Fitting a minibinder to a Serratia fimbrial protein

The surface this binder covers is a long, largely hydrophobic track on a fimbrial assembly protein from Serratia fonticola. A beta strand near the end of the target's chain runs down one side, and residues from near its beginning line the other. All structures and binding effects here come from computation, and none has been measured in a laboratory.

The target sequence: MDIPPLEIQPAPSCDIQAPDGGEYAYAQLHASQFQAKQTTGLPSMTRRWAVVCDAPTVLTLQVRDVQSASVPAGDSTQFGLGMVNGSGYLGHYQITLSHADIDGRAARIYQASDASAPGTAATQWAVSTEKYYGWAESDGGASTGKLFAADITVSPVLNSLQFTHGPLVNGAELNGLAEIIFSFGL

The starting binder, 65 residues long: MIRIRFEEDENGSWELWIDGENWSLYLERIRKRNEDGEIDTTYSGILRYKLKPKKHIYSEDEEPE

Predicted starting complex, target first:
């Protein structure tokens, strides 16, 4: 195969299609929804995210919890919703990846402990901050493509009032914040 | 406000950082001489984006609009 003379080849670059700028906004939350001694589950919200690249690539992701101080240690699938009353905790949420797609073709999602070593593939995963995730169309590992999509579902759980460490008379703010870190290249 | 930083070395390797409000993009080209004496060129990048479960929690005396 002959190489064309003196041609600038573009570096792969990727853009993201993040619905609503990554915001998962819950409507009509009231302080009365918090229970004294029990948690309160909120409805899950699912949004479809896409990463669009200008050249074929392999795409992996990892999710970091910016609010990890607002959840107890020990469960890497629990993401924090922030603090209240100085020392209280509002709750946590889980993130689920599902319905993966590469270039319009259905794919599975592999989970890996090392970004370079794809592991088990499944149709969905609860995201762990200690794992990497990628797209796979076959049992042979990571797949190459240009358009990567998946559903990202947020499933919140509000803490009991025992853990908010005070009243919510002036309201409060859910302040979940995670960072999705996409890595690409061949 | 978008911030951009670019650095290139004498071998043609470069790094590009682009930072926005809710996202950042890092791109690199790495040129290295391999064990056979040839130049290997690779391209890769990192795209970061914020995911925000957010909402105001209304008190009993408030009503949402």
């Amino acid at each position: 195969m002959d190489i064309p003379p003196l041609e600038i080849q573009p570096a792969p670059s990727c853009d993201i299609q993040a619905p609503d700028g990554g915001e998962y906004a819950y409507a009509q939350l009231h302080a009365s929804q918090f229970q004294a001694k029990q948690t309160t589950g909120l409805p899950s919200m699912t949004r479809r995210w896409a990463v669009v690249c200008d050249a074929p690539t392999v795409l992996t992701l990892q999710v970091r919890d910016v609010q990890s101080a607002s959840v107890p240690a020990g469960d890497s699938t629990q993401f924090g919703l922030g603090m209240v009353n100085g020392s209280g905790y509002l709750g946590h949420y889980q993130i689920t990846l599902s319905h993966a797609d590469i270039d319009g073709r259905a794919a599975r999602i592999y989970q890996a402990s090392d970004a370079s070593a794809p592991g088990t593939a499944a149709t969905q995963w609860a995201v762990s901050t200690e794992k990497y995730y990628g797209w796979a169309e076959s049992d042979g590992g990571a797949s190459t493509g240009k358009l990567f999509a998946a559903d990202i579902t947020v499933s919140p759980v509000l803490n009991s009032l025992q853990f908010t460490h005070g009243p919510l008379v002036n309201g409060a703010e859910l302040n979940g914040l995670a960072e999705i870190i996409f890595s690409f290249g061949l | 406000m978008i911030r951009i930083r670019f650095e290139e070395d004498e071998n043609g390797s470069w790094e590009l950082w682009i930072d926005g409000e809710n996202w950042s993009l890092y791109l690199e080209r790495i040129r290295k001489r391999n064990e056979d004496g040839e130049i290997d060129t690779t391209y890769s990048g990192i795209l970061r984006y914020k995911l925000k479960p957010k909402k105001h929690i209304y008190s009993e005396d408030e009503e949402p609009e």

The binder lays its fourth strand along the track, making backbone hydrogen bonds with the target from A172 to F184. Along that strand, binder L47, Y49, L51, P53 and I57 rest against mostly nonpolar target side chains. Each step changes the binder and is compared with the baseline, the best design so far.

The G45E+L47Y variant's engagement with the target likely fades sharply, and it has no reliable pose. In the baseline, G45 bonds through its backbone to target F184, while L47 sits against target I16 and F182. Both replacements are larger and more polar, so either could crowd this stretch of paired strands.

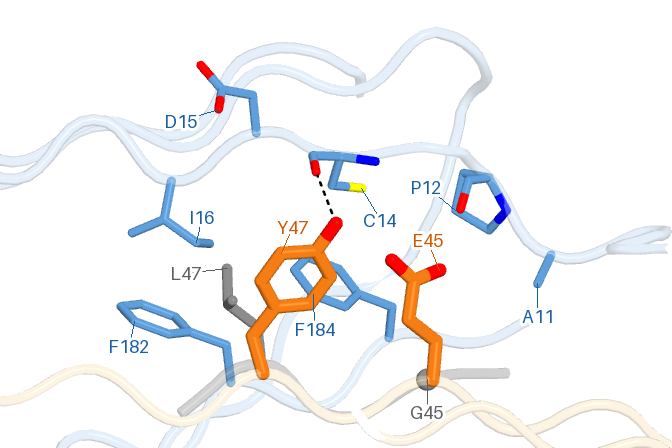
G45E+L47Y near target I16, F182 and F184, with old side chains gray, new ones orange and target residues blue. Only one of the repeated predictions is pictured each time, with dashes for its possible hydrogen bonds; the text follows the consensus of the predictions, so the two can differ.

For binding to the target, S44A+L51R is predicted to be highly detrimental. S44 only grazes target F184 and G185, but L51 nestles among target Y24, W49 and I180. The variant cannot be placed with confidence. A charge among those nonpolar side chains is the likelier cause, though the two changes are not tested separately.

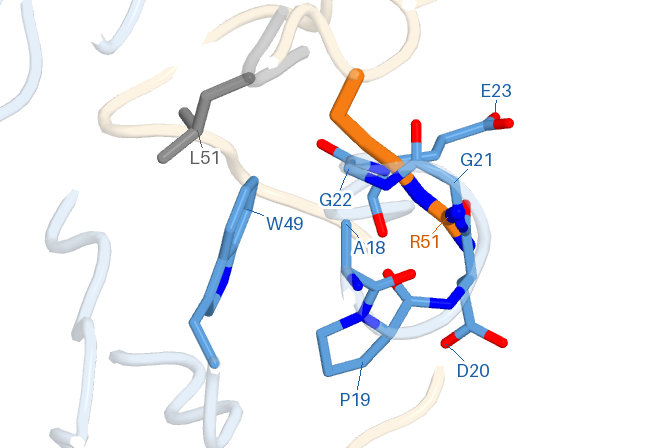
L51R laid onto the earlier pose, near target G21, G22 and W49.

L25Y+I46L is expected to strongly disfavor binding. L25, on the binder's third strand, leans on target F184, and I46 brushes target I181 through F184. No dependable pose remains. Tyrosine may fit poorly beside F184, and leucine suits a strand less well than isoleucine, but neither explanation is established.

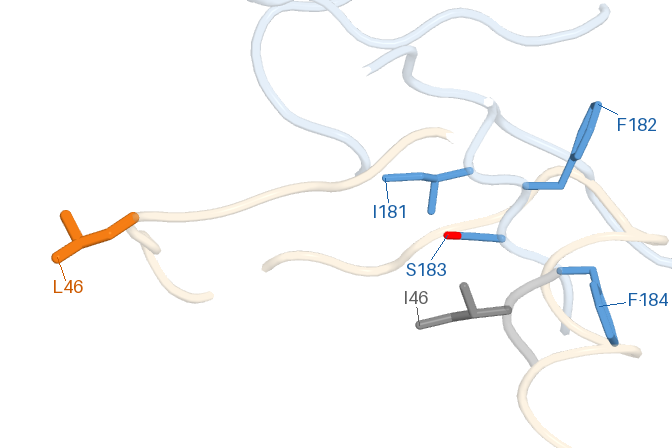
I46L laid onto the earlier pose, beside target I181 through F184.

Should L27S+Y49K be made, predicted recognition of the target deteriorates severely, leaving the complex uncertain. L27 covers target S13 and F184, and the Y49 ring lies against target I16, A18, G21 and W49. A small polar group and a flexible charged one plausibly give up too much hydrophobic contact.

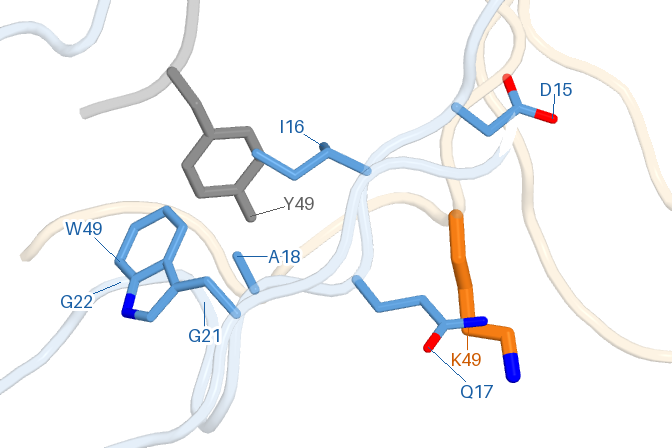
Y49K laid onto the earlier pose, near target I16, A18, G21 and W49.

The K54S+P64E variant's engagement with the target likely intensifies, and it becomes the baseline. S54 keeps the lysine's backbone bonds to target Y24 and Y26 but drops its hydrogen bond to N175. In the binder's tail, E64 gives up proline's faint touch on target Q28 and H30. Nearby, binder K55 trades packing on target Y26 and A27 for a salt bridge with E173, which loses its bond to binder H56. That bridge may help, but the contacts do not reveal which change matters.

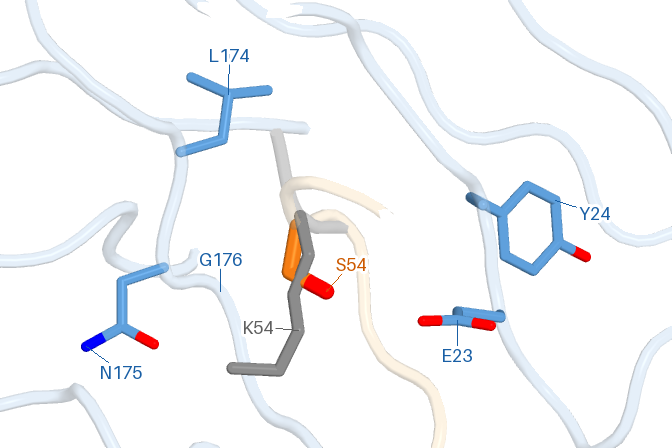
K54S beside target E23, Y24 and N175.

For binding, I46M+H56F is computed to be very detrimental. M46 settles against target I181, which isoleucine only skimmed. However, H56, which in this baseline hydrogen-bonds to target E23 and contacts A25, becomes a phenylalanine that hardly reaches the target. Losing a polar partner for the acidic surface may outweigh the added packing, even though binder S54 picks up a bond to E23.

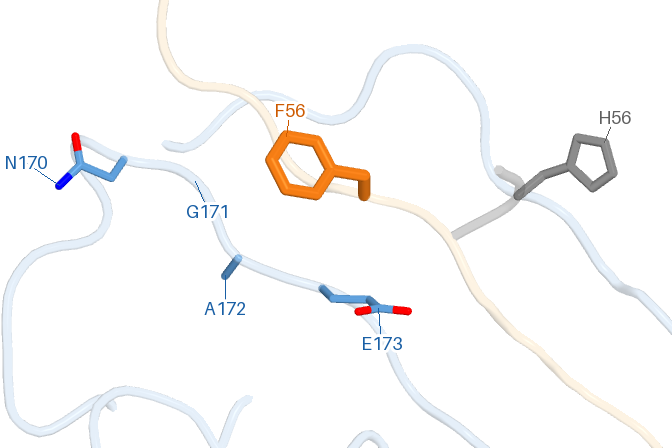
H56F near target G171, A172 and E173, with the old binder laid onto the new pose.

L27V+L51E strongly disfavors binding in the prediction, which finds no convincing pose. Valine shortens the side chain that reaches target S13 and F184, and glutamate brings charge to the patch around target Y24, W49 and I180. Both charges have now fared badly at binder position 51, consistent with a need for a nonpolar residue, although each came with another change.

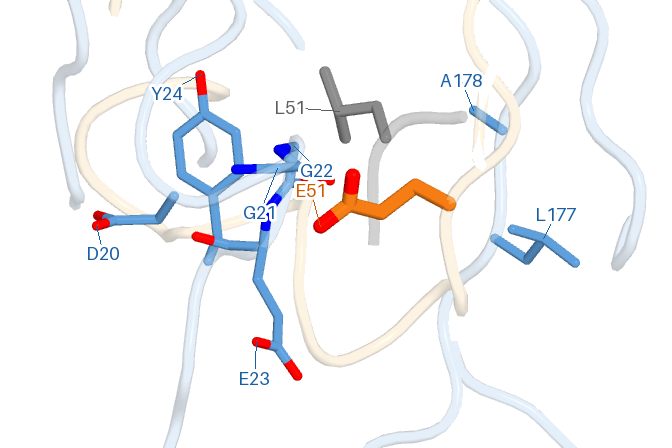
L51E laid onto the earlier pose, near target G22, Y24 and A178.

With Y49F+K52L, recognition of the target is expected to deteriorate greatly. Y49 loses only its hydroxyl beside target I16 and W49. K52, which contacts target E23 and L177 and makes backbone bonds to G22 and Y24, loses its charge. The variant has no trustworthy pose, and the old contacts do not explain so large an effect.

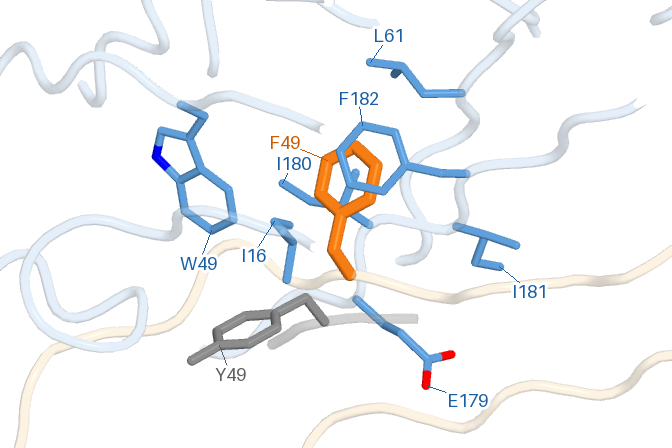
Y49F laid onto the earlier pose, near target I16, W49 and I180.

The K52I+P53L variant's engagement with the target likely grows stronger, so both changes join the baseline. I52 keeps the backbone bonds to target G22 and Y24 while shedding the contacts with E23 and L177. L53 retains proline's contacts with target Y93, V154 and G176 and also reaches Y26 and L81. Binder L51 gains packing on target V154 and A178, and binder Y43 gains a backbone bond to L186, though S54 loses its bonds to Y24 and Y26. A better-filled hydrophobic pocket is a reasonable explanation, and isoleucine's liking for strands may contribute too.

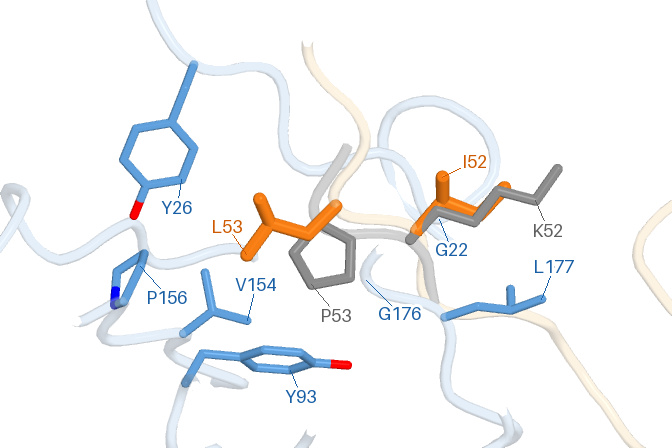
K52I+P53L among target G22, Y26, Y93, V154 and G176.

For modelled binding, G45F+Y49V is severely detrimental, and the binder finds no clear position. Phenylalanine adds bulk where glycine pairs with target F184, while valine removes the ring lying on target I16 and W49. As with G45E, lack of room could be the trouble, but the smaller residue at 49 could equally be responsible.

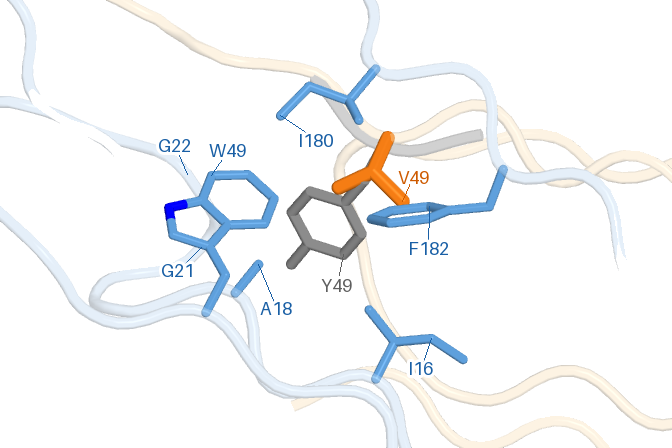
Y49V near target I16, A18, G21 and W49.

L53F+K55W is predicted to weigh heavily against binding. F53 gains target P156 and L174 but loses Y93. W55 keeps lysine's contacts with target Y26, L29 and L174 and adds A27 and Q28. Farther along, binder Y43 loses its bond to target L186, L47 leaves D15, and L51 leaves V154. The two big rings may gain local contact at the expense of the whole strand's fit.

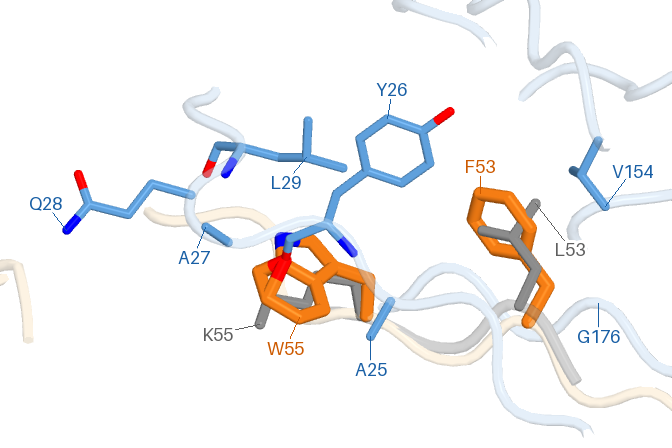
L53F+K55W beside target Y26, A27, Q28, L29 and V154.

Should L25N+R48Q be made, computed recognition falls steeply. N25 no longer holds target F184, and binder L27 slips off it too. Q48 still touches target I181 and avoids arginine's closeness to the positive target R64, but it forfeits the salt bridge with E179. Any relief from repulsion seems too small to offset these losses.

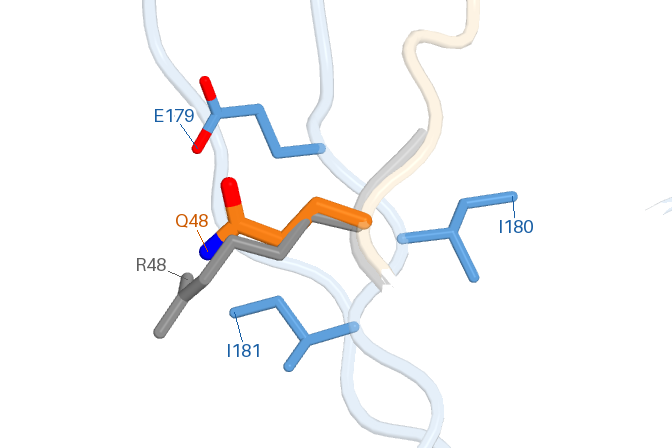
R48Q beside target E179, I180 and I181.

The Y43K+S44R variant's engagement with the target likely falls away dramatically, with no credible pose left. Y43 rests on target A11 and P12 and bonds to the L186 backbone, while S44 scarcely meets the target. Two long, positive side chains probably suit this uncharged end of the track poorly.

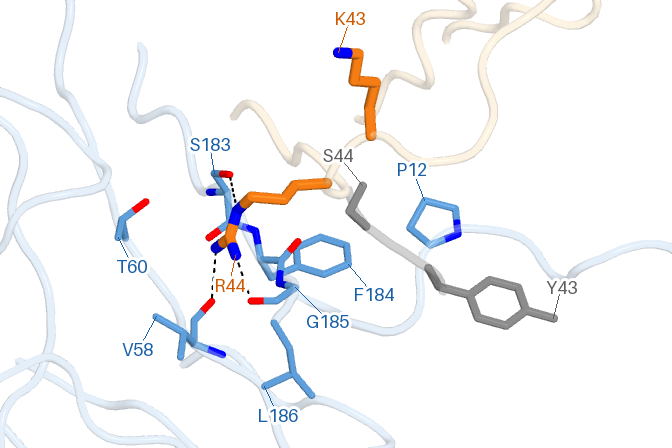
Y43K+S44R near target P12, F184, G185 and L186.

For binding, L47F+H56R is expected to be deeply detrimental. L47 now fits against target C14, D15, F182 and F184, whereas F47 packs only on I16, keeping the backbone bond to F182. R56 loses the hydrogen bonds that histidine makes in this baseline to target A172 and E173, and binder S59 lets go of V169. Together with L47Y, this suggests that a ring fits badly at 47, while positive charge alone seems no substitute for histidine at 56.

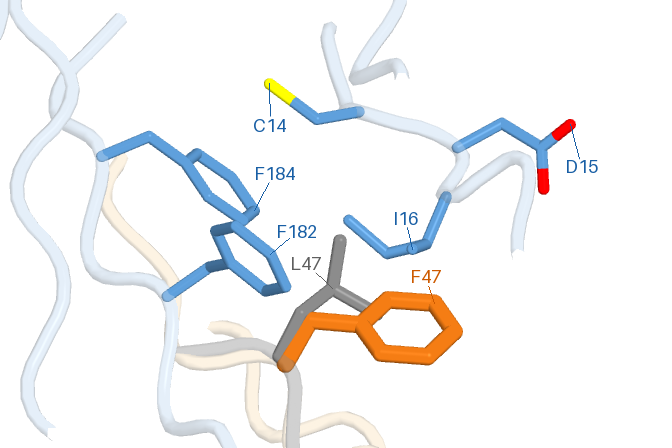
L47F near target C14, D15, I16, F182 and F184.

L25I+Y43I disfavors binding in the model. I25 makes no lasting contact with target F184, and I43 gives up tyrosine's packing on target A11 and P12 along with its bond to L186. Binder W14 also comes off A11. Both replacements are hydrophobic, so shape and reach appear to matter here as well.

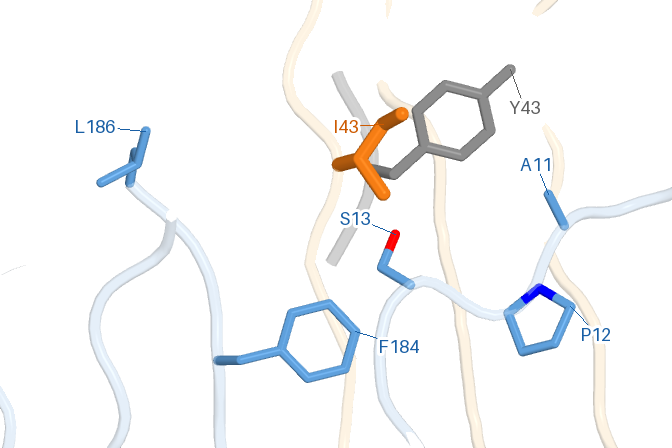
Y43I near target A11, P12 and L186.

If F6W+L16A is made, predicted recognition deteriorates. In the baseline, binder F6 covers target L6 and I8, and binder L16 also meets I8. W6 instead touches target A11 and bonds to the E7 backbone, while A16 has no stable contact. Binder M1 gains contacts with target A11, P12 and D54, but these apparently do not make up for the lost cover on L6 and I8.

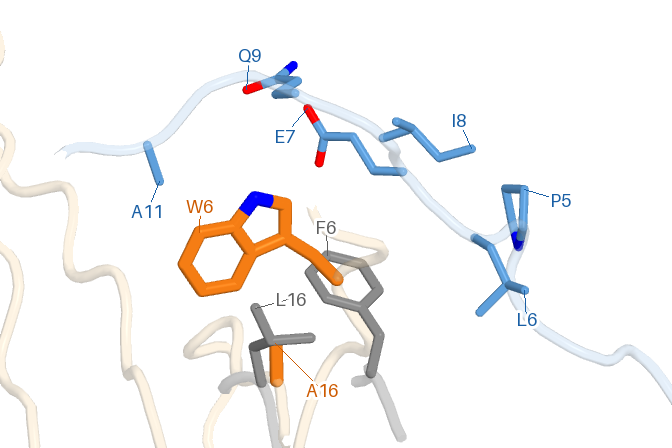
F6W+L16A near target L6, E7, I8 and A11.

The L27Y+I52E variant's engagement with the target likely weakens drastically. Y27 abandons target S13 and F184 and only brushes D15, while binder L25 loses F184 and Y43 loses its bond to L186. E52 keeps the backbone bonds to target G22 and Y24 and adds contact with L177. The losses cluster around F184, which points toward L27Y, though an acid near target E23 could also be unfavorable.

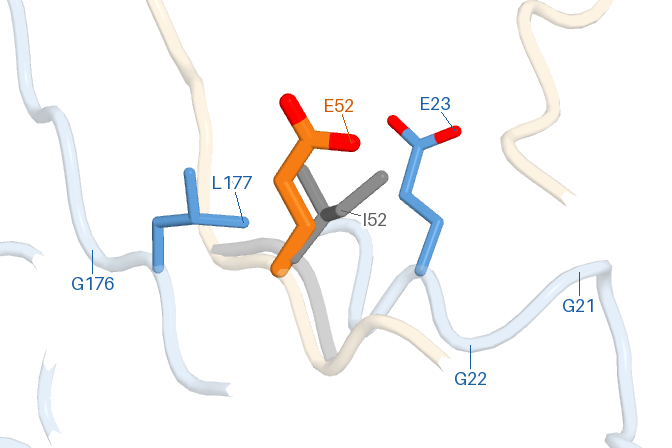
I52E near target G22, E23 and L177.

The best design carries K52I+P53L+K54S+P64E. It is predicted to bind far better than the starting binder, and its modelled interface is a confident one.

Its sequence: MIRIRFEEDENGSWELWIDGENWSLYLERIRKRNEDGEIDTTYSGILRYKLILSKHIYSEDEEEE

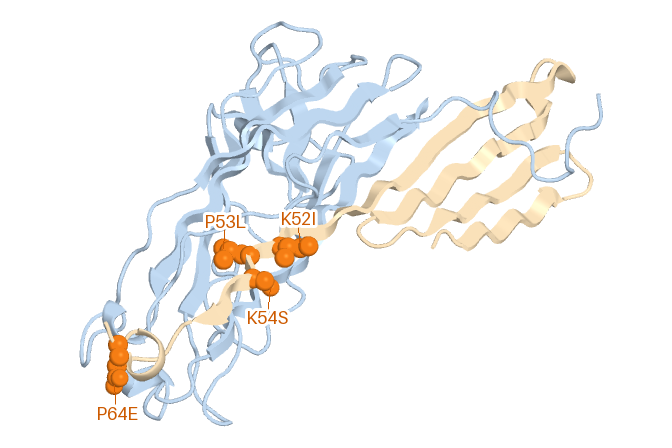
The final complex, with the target pale blue, the binder pale orange and the side chains that differ from the start as orange spheres.

For this target, the predictions favor a long binder strand paired with the backbone from A172 to L186, carrying closely fitted hydrophobic side chains. The core is leucine at binder positions 47, 51 and 53, tyrosine at 49 and glycine at 45, with I57 against target L29, F34 and L174. Around it, the favored design uses L25 and L27 to cover target F184, Y43 to cover A11 and P12, and F6 and L16 to cover I8. Its polar anchors are binder R48 opposite target E179 and binder H56 beside E173, while I52 and S54 replace two lysines.

The predictions argue against charge at binder positions 43, 49 and 51, bulk at 45, rings at 47 and 53, and losing the leucines on target F184. Even conservative swaps appear in variants with much weaker predicted binding. Because every step makes two changes, these preferences are inferences about individual residues, best supported where different replacements point the same way.